Designing an antibody against a GPW/gp25 family protein

The surface this antibody covers is a helix and its neighboring loops and strand on a GPW/gp25 family protein from Chloroflexota. It mixes small nonpolar side chains with aromatic rings, charged groups and exposed backbone. All structures and binding outcomes here are computed rather than measured.

Target sequence: MSDITGRRWAFPPHLGDRNHFVLVDDDANIRQSIYVIIYTVPGERVMRPDFGCQIHDLIFWPVNPHTAAIAERYVQEAIERWEPRITLEKVDVSIGDYDHGQLIINIEYKRKDQHDPRSLVYPYYLLPE

Starting antibody Fv: VH: EVQLVQSGAEVKKPGESLKISCKGSGYTFTYDAIGWVRQMPGKGLEWMGIILIDYSYARYSPSFQGQVTISADKSITTAYLQWSSLKASDTAMYYCARITRNIPLDYWGQGTLVTVSS VL: DIVMTQTPLSSPVTLGQPASISCRSSQSLLSGDGKTYLSWLQQRPGQPPRLLIYDVSNRASGVPDRFSGSGAGTDFTLKISRVEAEDVGVYYCMQDARDPITFGGGTKVEIK

Modelled complex:
Amino acid sequence: MSDITGRRWAFPPHLGDRNHFVLVDDDANIRQSIYVIIYTVPGERVMRPDFGCQIHDLIFWPVNPHTAAIAERYVQEAIERWEPRITLEKVDVSIGDYDHGQLIINIEYKRKDQHDPRSLVYPYYLLPE
Amino acid sequence: EVQLVQSGAEVKKPGESLKISCKGSGYTFTYDAIGWVRQMPGKGLEWMGIILIDYSYARYSPSFQGQVTISADKSITTAYLQWSSLKASDTAMYYCARITRNIPLDYWGQGTLVTVSS
Amino acid sequence: DIVMTQTPLSSPVTLGQPASISCRSSQSLLSGDGKTYLSWLQQRPGQPPRLLIYDVSNRASGVPDRFSGSGAGTDFTLKISRVEAEDVGVYYCMQDARDPITFGGGTKVEIK
Repeated sequence: MSDITGRRWAFPPHLGDRNHFVLVDDDANIRQSIYVIIYTVPGERVMRPDFGCQIHDLIFWPVNPHTAAIAERYVQEAIERWEPRITLEKVDVSIGDYDHGQLIINIEYKRKDQHDPRSLVYPYYLLPE
Repeated sequence: EVQLVQSGAEVKKPGESLKISCKGSGYTFTYDAIGWVRQMPGKGLEWMGIILIDYSYARYSPSFQGQVTISADKSITTAYLQWSSLKASDTAMYYCARITRNIPLDYWGQGTLVTVSS
Repeated sequence: DIVMTQTPLSSPVTLGQPASISCRSSQSLLSGDGKTYLSWLQQRPGQPPRLLIYDVSNRASGVPDRFSGSGAGTDFTLKISRVEAEDVGVYYCMQDARDPITFGGGTKVEIK
């Protein structure tokens, strides 16, 4: 239970350092972490230059199932390396909006401290605007 | 020259296991993918799945998901197609073919005939 | 799945005459990168398939210029300008625009 609509409040008020209030609940934190992992280009972070996902190397690759398969592997590797709180069950990448080179990234996972399945869906575009 | 050389013909009984091979030469094997294609006797071509060699990562056509295993051993530049329990309906010619970044199925193996007698 | 429909099923041709094979896809094979993911394969009797054409019109390595591909969207054509004896076999169109990869049913080209 982690919010008002069936969830508990995870954040008590705290004087001083406000960074620990970022964690409203663990599920939201994990979702945000996965998002940052996928959308960070390796080398963007000076202190952790290997952090991120190789999916960005696929910009301008053919918009086809072969590219989707490579993207799928890259997302899987990045999440497994950088999000240790979960067991990754499945990554499935398909092509969504072909006109815009859209990949649909479907992620299924479980928290290591829980049995309940979770899923996330993210778009990624092979054709920058 | 790019070559894909497949293992020889197989005659099997229903329920037996089988692993056939596809050995690549004449290119950097880990840079490209290998696809598997089935051709049943007197029929057309059917897509089975792909393996990304460098990652040992396979994706399957829905019709073949759970029916076969696609794998590779990059140290000997070889991809594999494997059944745990053959059926008579698995009687077919099986081809491997190379998939590159820009060109699908550009070089093909000679095929492996699998015959499953019921 | 994208259905690939080929016509005719059989194309008997006199040596030295042209042959034309049609392929229609159930959905457009054009992607936002501006490429159309349509290929043609040739399978001679007793041999594995061979790539002839990719991206609608690009000849694969070693393919003679008597083979040409054309088309857009959902309608595609393979032409052989002057059929030779070695051109006998079954021709397949193929799409890799959408998963799963799918093939046409084949067109048999034969002499006579």

Residues are numbered sequentially along each chain, not by an antibody convention. At the start, heavy-chain loop CDR-H2 lies along the target helix from His66 to Tyr74, while CDR-H3 meets target Trp61, Pro62 and His66. The light-chain loops cover target Pro62 through Pro65, along with Tyr98. Each mutant is built from the running best and compared with it.

1. Problem: What does light-chain D99W, in CDR-L3, do to the starting design? Solution: It is predicted to be severely damaging. The aspartate rests against target Pro65, whereas the mutant cannot be placed reliably on the target. The bulky indole may not fit there, and the aspartate stays.

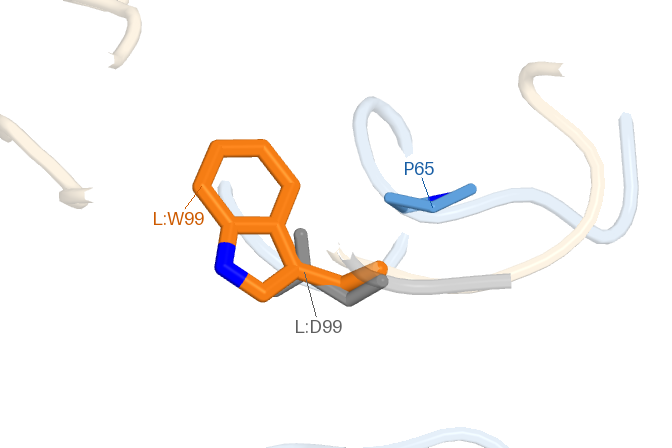
Light-chain D99W overlaid on the earlier pose near target Pro65, with the old side chain gray, the new one orange and target residues blue. Only one of the repeated predictions is pictured each time, with dashes for its possible hydrogen bonds; the text counts only contacts that most of the models share.

2. Problem: How does heavy-chain Y55F, which removes a hydroxyl from CDR-H2, fare? Solution: It ranks higher and becomes the running best. Tyrosine packs against target Arg73 and Tyr74 and hydrogen-bonds to the latter. Phenylalanine gives up that bond but extends the packing to Ile70 and Glu77, suggesting that the ring's fit matters more than the hydroxyl.

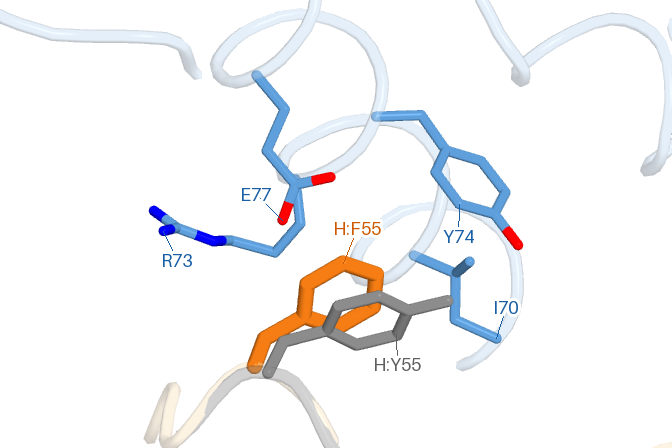
Heavy-chain Y55F beside target Ile70, Arg73, Tyr74 and Glu77.

3. Problem: What follows when light-chain R98Q removes a charge from CDR-L3? Solution: The mutation is computed to be favorable and is kept. Arginine leans on target Tyr98, while glutamine hydrogen-bonds to it, and the backbone bond from light-chain Ala97 to that tyrosine disappears. A shorter, neutral polar group may suit this spot better.

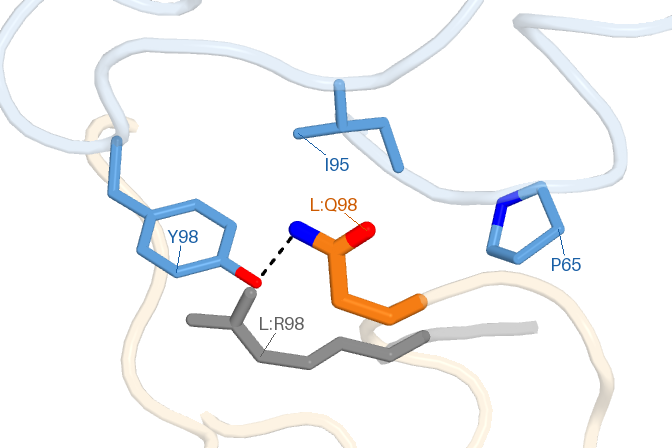
Light-chain R98Q with target Pro65, Ile95 and Tyr98.

4. Problem: How does a ring at the same position, light-chain Q98F, compare? Solution: It is far inferior by the score, so glutamine remains. No dependable complex is predicted. Phenylalanine cannot reproduce the hydrogen bond to target Tyr98, but arginine held a pose with packing alone, so the ring's rigid bulk may be the greater difficulty.

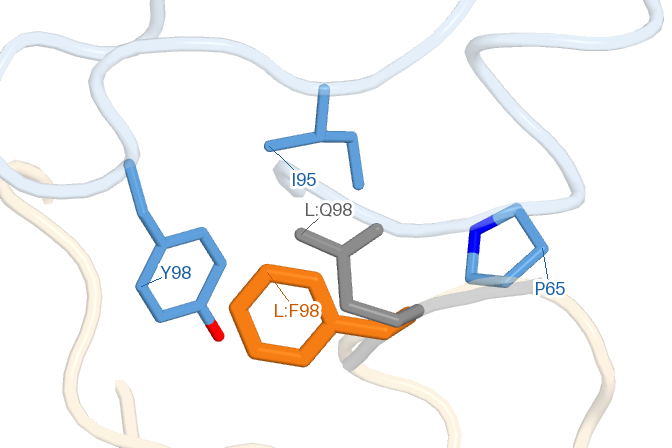
Light-chain Q98F near target Pro65, Ile95 and Tyr98.

5. Problem: What is the effect of heavy-chain L52Q in CDR-H2? Solution: It is predicted to be strongly deleterious and is dropped. Leucine covers target Ala69 and Ile70, and with glutamine the binding arrangement becomes uncertain. This nonpolar patch probably offers an amide nothing to replace the water it must shed.

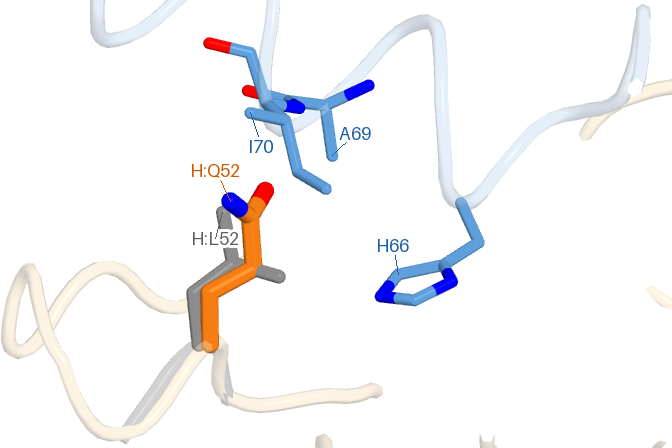
Heavy-chain L52Q overlaid on the earlier pose by target His66, Ala69 and Ile70.

6. Problem: Where does light-chain L30Y/Y37N/D99M, spanning CDR-L1 and CDR-L3, rank? Solution: It ranks far lower and is set aside. Beforehand, light-chain Leu30 grazes target Tyr98, light-chain Tyr37 lies along target Pro62 to Asn64 and bonds to the Val63 backbone, and light-chain Asp99 meets target Pro65. The mutant has no trustworthy placement, and no single mutation can be blamed.

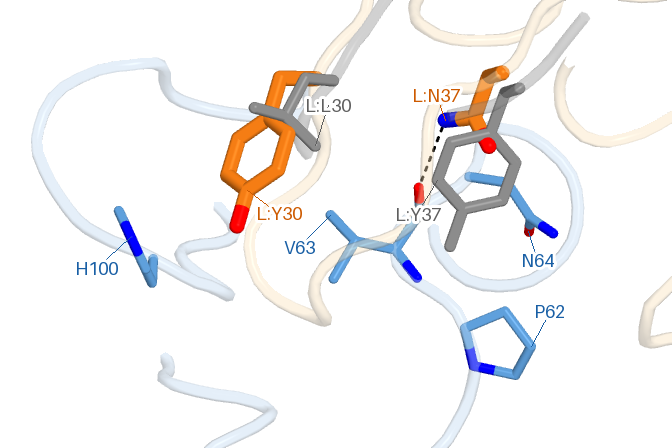
Light-chain L30Y/Y37N with target Pro62, Val63, Asn64 and His100.

7. Problem: What happens with heavy-chain R59S in CDR-H2? Solution: It is computed to be highly unfavorable, and arginine is retained. That arginine packs against target Ala69 and Glu72 and forms salt bridges with Glu72 and Asp92. Serine has neither the reach nor the charge, which may explain why no convincing complex emerges.

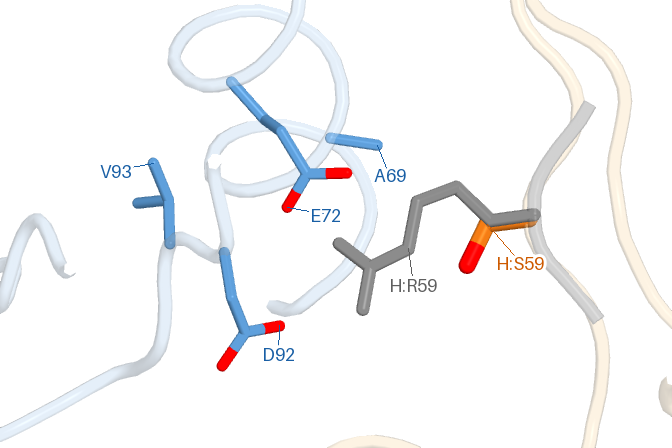
Heavy-chain R59S overlaid on the earlier pose near target Ala69, Glu72, Asp92 and Val93.

8. Problem: How does the acid-to-amide exchange light-chain D96N, in CDR-L3, turn out? Solution: It is superior by the score and is carried forward. Both residues only brush target Asn64 and Pro65, so the contacts do not explain the gain.

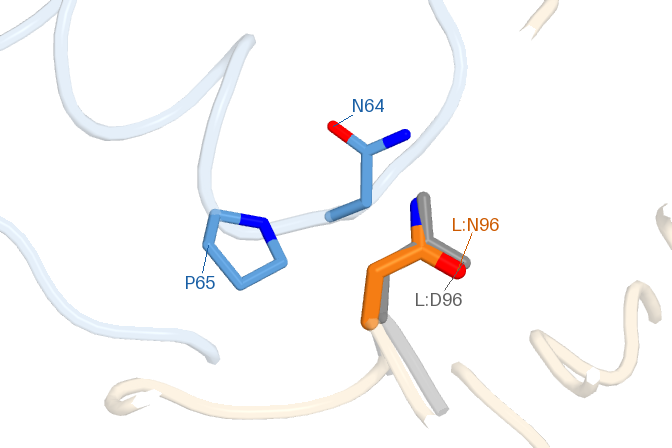
Light-chain D96N beside target Asn64 and Pro65.

9. Problem: What comes of combining heavy-chain T30K in CDR-H1 with light-chain S31N/Y37R in CDR-L1? Solution: The set is predicted to be beneficial and gives the new running best. The lysine skims target Tyr74, where threonine had no stable contact. The asparagine keeps serine's bond to the target Val63 backbone and adds packing there. The arginine retains only target Pro62 from tyrosine's contacts. Meanwhile, heavy-chain Tyr31 gains packing against target Trp61 and Ile70 and a backbone hydrogen bond to His66. This comparison cannot divide the credit.

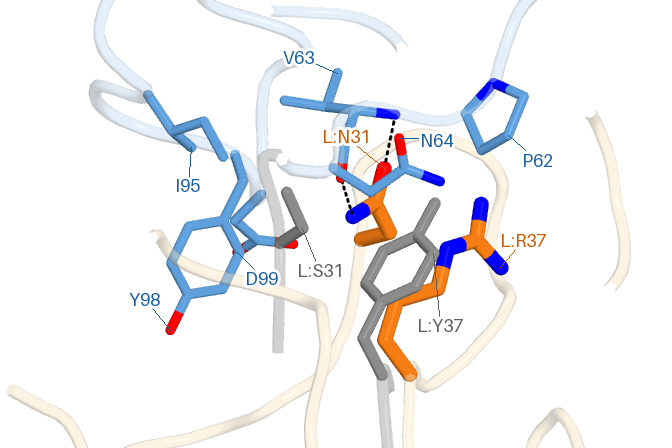
Light-chain S31N/Y37R with target Pro62, Val63, Asn64 and Tyr98.

10. Problem: What does heavy-chain R101P do in CDR-H3? Solution: It is predicted to be neutral and is not adopted. Proline preserves arginine's packing against target Trp61, adds His66 and makes a backbone bond to Asn64. However, heavy-chain Ile50 and Thr100 lose their contacts with target His66, so gains and losses plausibly cancel.

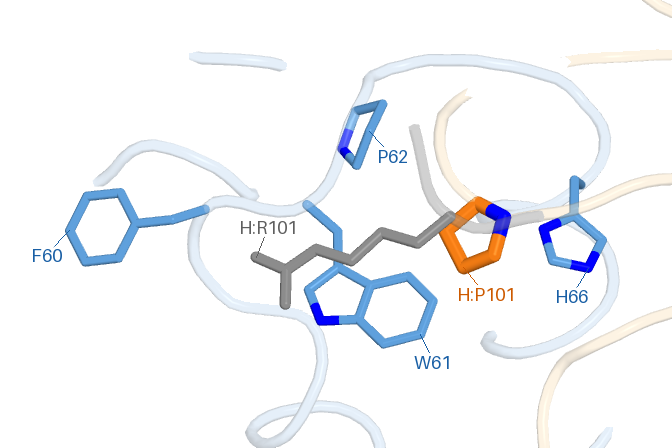
Heavy-chain R101P among target Phe60, Trp61, Pro62 and His66.

11. Problem: How does heavy-chain I99N, also in CDR-H3, compare? Solution: This mutant ranks lower and is discarded. Isoleucine sits against target His66, but asparagine hardly reaches it, and the backbone bond from heavy-chain Thr100 to that histidine is lost. The ring seems to prefer a nonpolar neighbor.

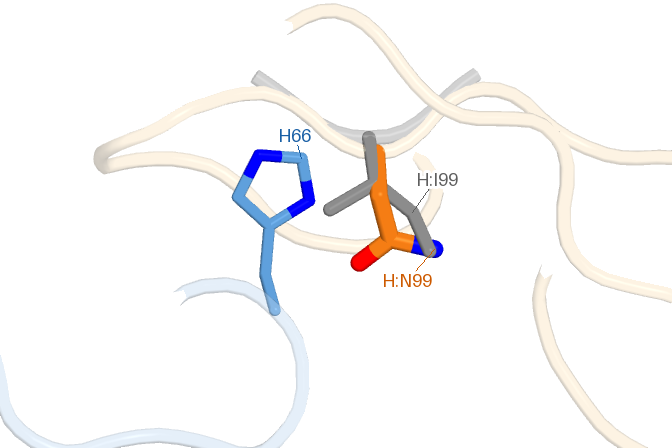
Heavy-chain I99N next to target His66.

12. Problem: What results from heavy-chain L52V/R59G in CDR-H2 together with light-chain S28W in CDR-L1? Solution: The combination is computed to be unfavorable and is not kept. Valine makes only glancing contact where leucine covered target Ala69 and Ile70. Glycine forfeits arginine's salt bridge to target Glu72 and its bonds to the Ala68 and Val93 backbones. Tryptophan loses serine's backbone bond to target Tyr98. Any of these losses could contribute.

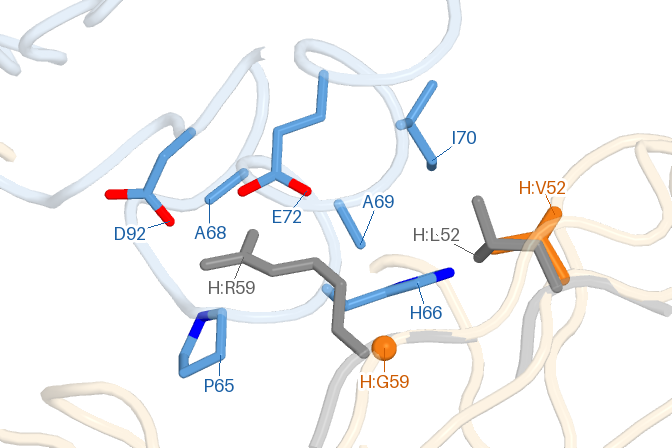
Heavy-chain L52V/R59G with target His66, Ala68, Ala69, Ile70 and Glu72.

13. Problem: How does a larger hydrophobic residue in CDR-H2, heavy-chain L52F, fare? Solution: It is predicted to be very damaging, so leucine stays. Leucine's fit against target Ala69 and Ile70 gives way to an uncertain complex. Taken with the glutamine result, this suggests that the site selects for shape as well as nonpolar character.

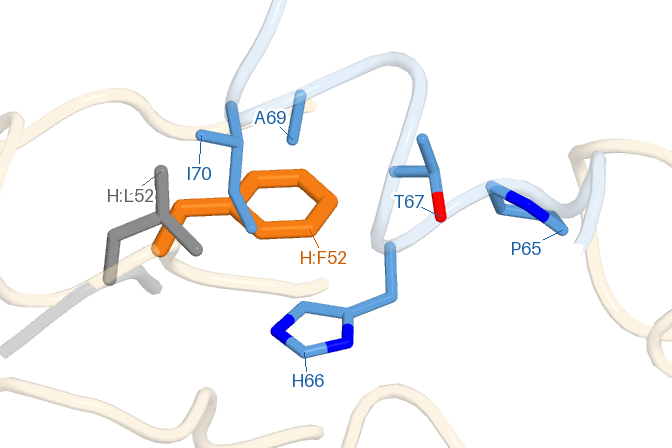
Heavy-chain L52F overlaid on the earlier pose by target His66, Ala69 and Ile70.

14. Problem: What if light-chain N31S restores the original serine in CDR-L1? Solution: The mutant ranks about level, leaving the running best unchanged. Either residue packs against target Val63 and bonds to its backbone, while nearby hydrogen bonds rearrange. The gain in mutant 9 therefore probably owes little to the asparagine.

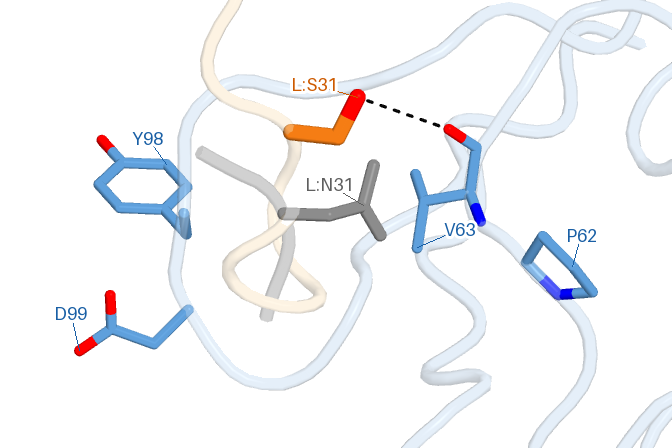
Light-chain N31S near target Pro62, Val63, Tyr98 and Asp99.

15. Problem: What is the effect of light-chain L30P in CDR-L1? Solution: It is inferior by the score, and leucine remains. Proline contacts target Tyr98 more fully than leucine does, yet light-chain Ser28 loses its hydrogen bond to that tyrosine and light-chain Asn31 its bond to target Val63. Proline's constrained backbone may distort the loop, outweighing the contacts gained.

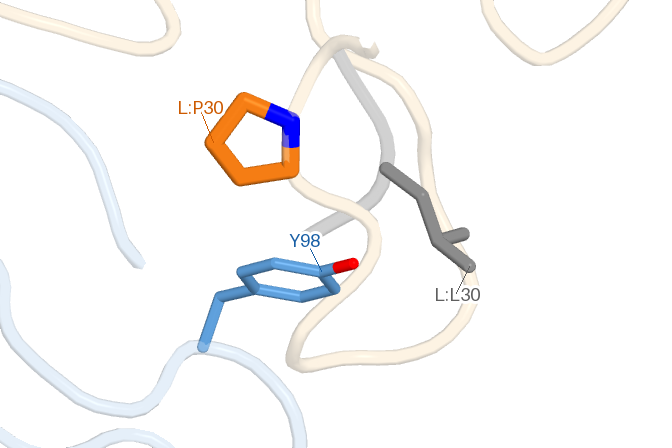
Light-chain L30P at target Tyr98, with the earlier binder overlaid on the new pose.

16. Problem: Where does heavy-chain I99L, in CDR-H3, rank? Solution: It is predicted to be tolerated, with no clear gain, so isoleucine is kept. Both isomers pack against target His66. Given the asparagine result, nonpolar surface appears to matter more here than the position of the branch.

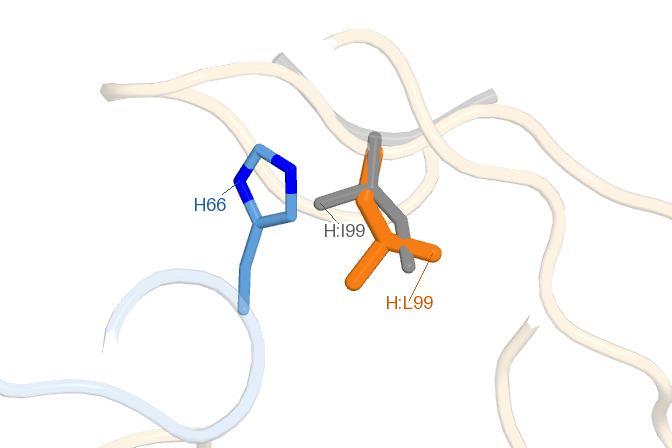
Heavy-chain I99L beside target His66.

17. Problem: What happens when heavy-chain F29V/A33R in CDR-H1 joins light-chain L30T in CDR-L1? Solution: The mutant ranks far lower and is rejected. Beforehand, the phenylalanine has no lasting target contact, the alanine just reaches target His66, and the leucine brushes target Tyr98 and Asp99. The mutant's placement is unreliable. Crowding by arginine or loss of internal loop support is plausible, but neither is tested alone.

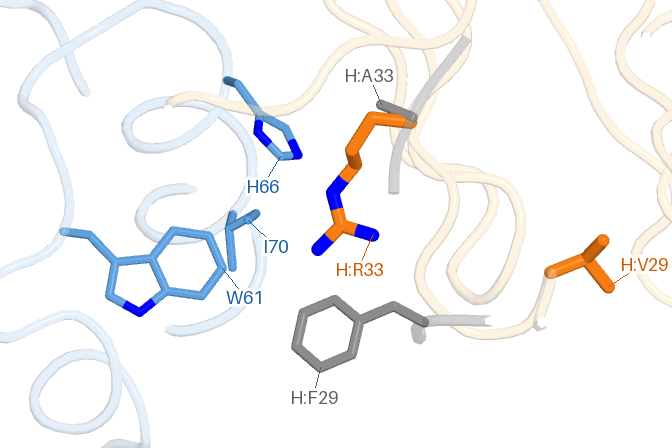
Heavy-chain F29V/A33R overlaid on the earlier pose near target Trp61, His66 and Ile70.

The best design overall is mutant 9, which carries heavy-chain T30K/Y55F and light-chain S31N/Y37R/D96N/R98Q. It ranks far higher than the start, and its interface is predicted with confidence.

Final sequence: VH: EVQLVQSGAEVKKPGESLKISCKGSGYTFKYDAIGWVRQMPGKGLEWMGIILIDFSYARYSPSFQGQVTISADKSITTAYLQWSSLKASDTAMYYCARITRNIPLDYWGQGTLVTVSS VL: DIVMTQTPLSSPVTLGQPASISCRSSQSLLNGDGKTRLSWLQQRPGQPPRLLIYDVSNRASGVPDRFSGSGAGTDFTLKISRVEAEDVGVYYCMQNAQDPITFGGGTKVEIK

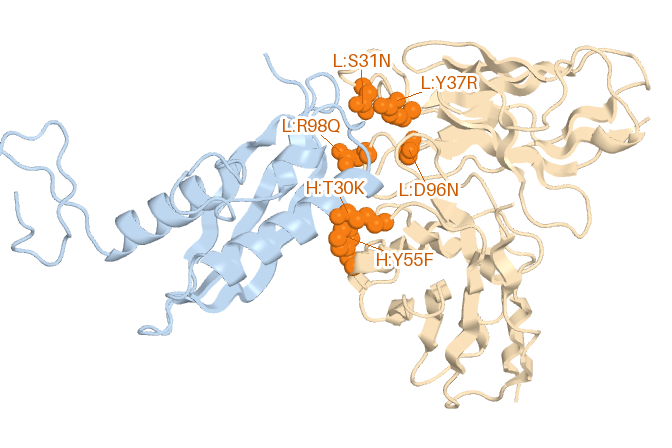
The whole final complex, with the target pale blue, the binder pale orange and side chains that differ from the start as orange spheres.

Along the target helix, the predictions favor well-fitted nonpolar side chains: heavy-chain Leu52 over target Ala69 and Ile70, heavy-chain Phe55 against target Arg73 and Tyr74, and isoleucine or leucine at heavy-chain position 99 against target His66. Heavy-chain Tyr31, Ile50 and Thr100 also engage that histidine. Acidic target Glu72 is matched by the long, positive heavy-chain Arg59, with a hydrogen bond from heavy-chain Tyr57.

On the light-chain side, the predictions favor neutral amides at positions 96 and 98, with Gln98 meeting target Ile95 in the final model. They accept serine or asparagine at light-chain position 31 for bonding to the target Val63 backbone, and retain light-chain Asp99 against target Pro65. They disfavor tryptophan at light-chain 99, phenylalanine at light-chain 98 and proline at light-chain 30, as well as a polar or aromatic replacement at heavy-chain 52, a short uncharged residue at heavy-chain 59 and an amide at heavy-chain 99.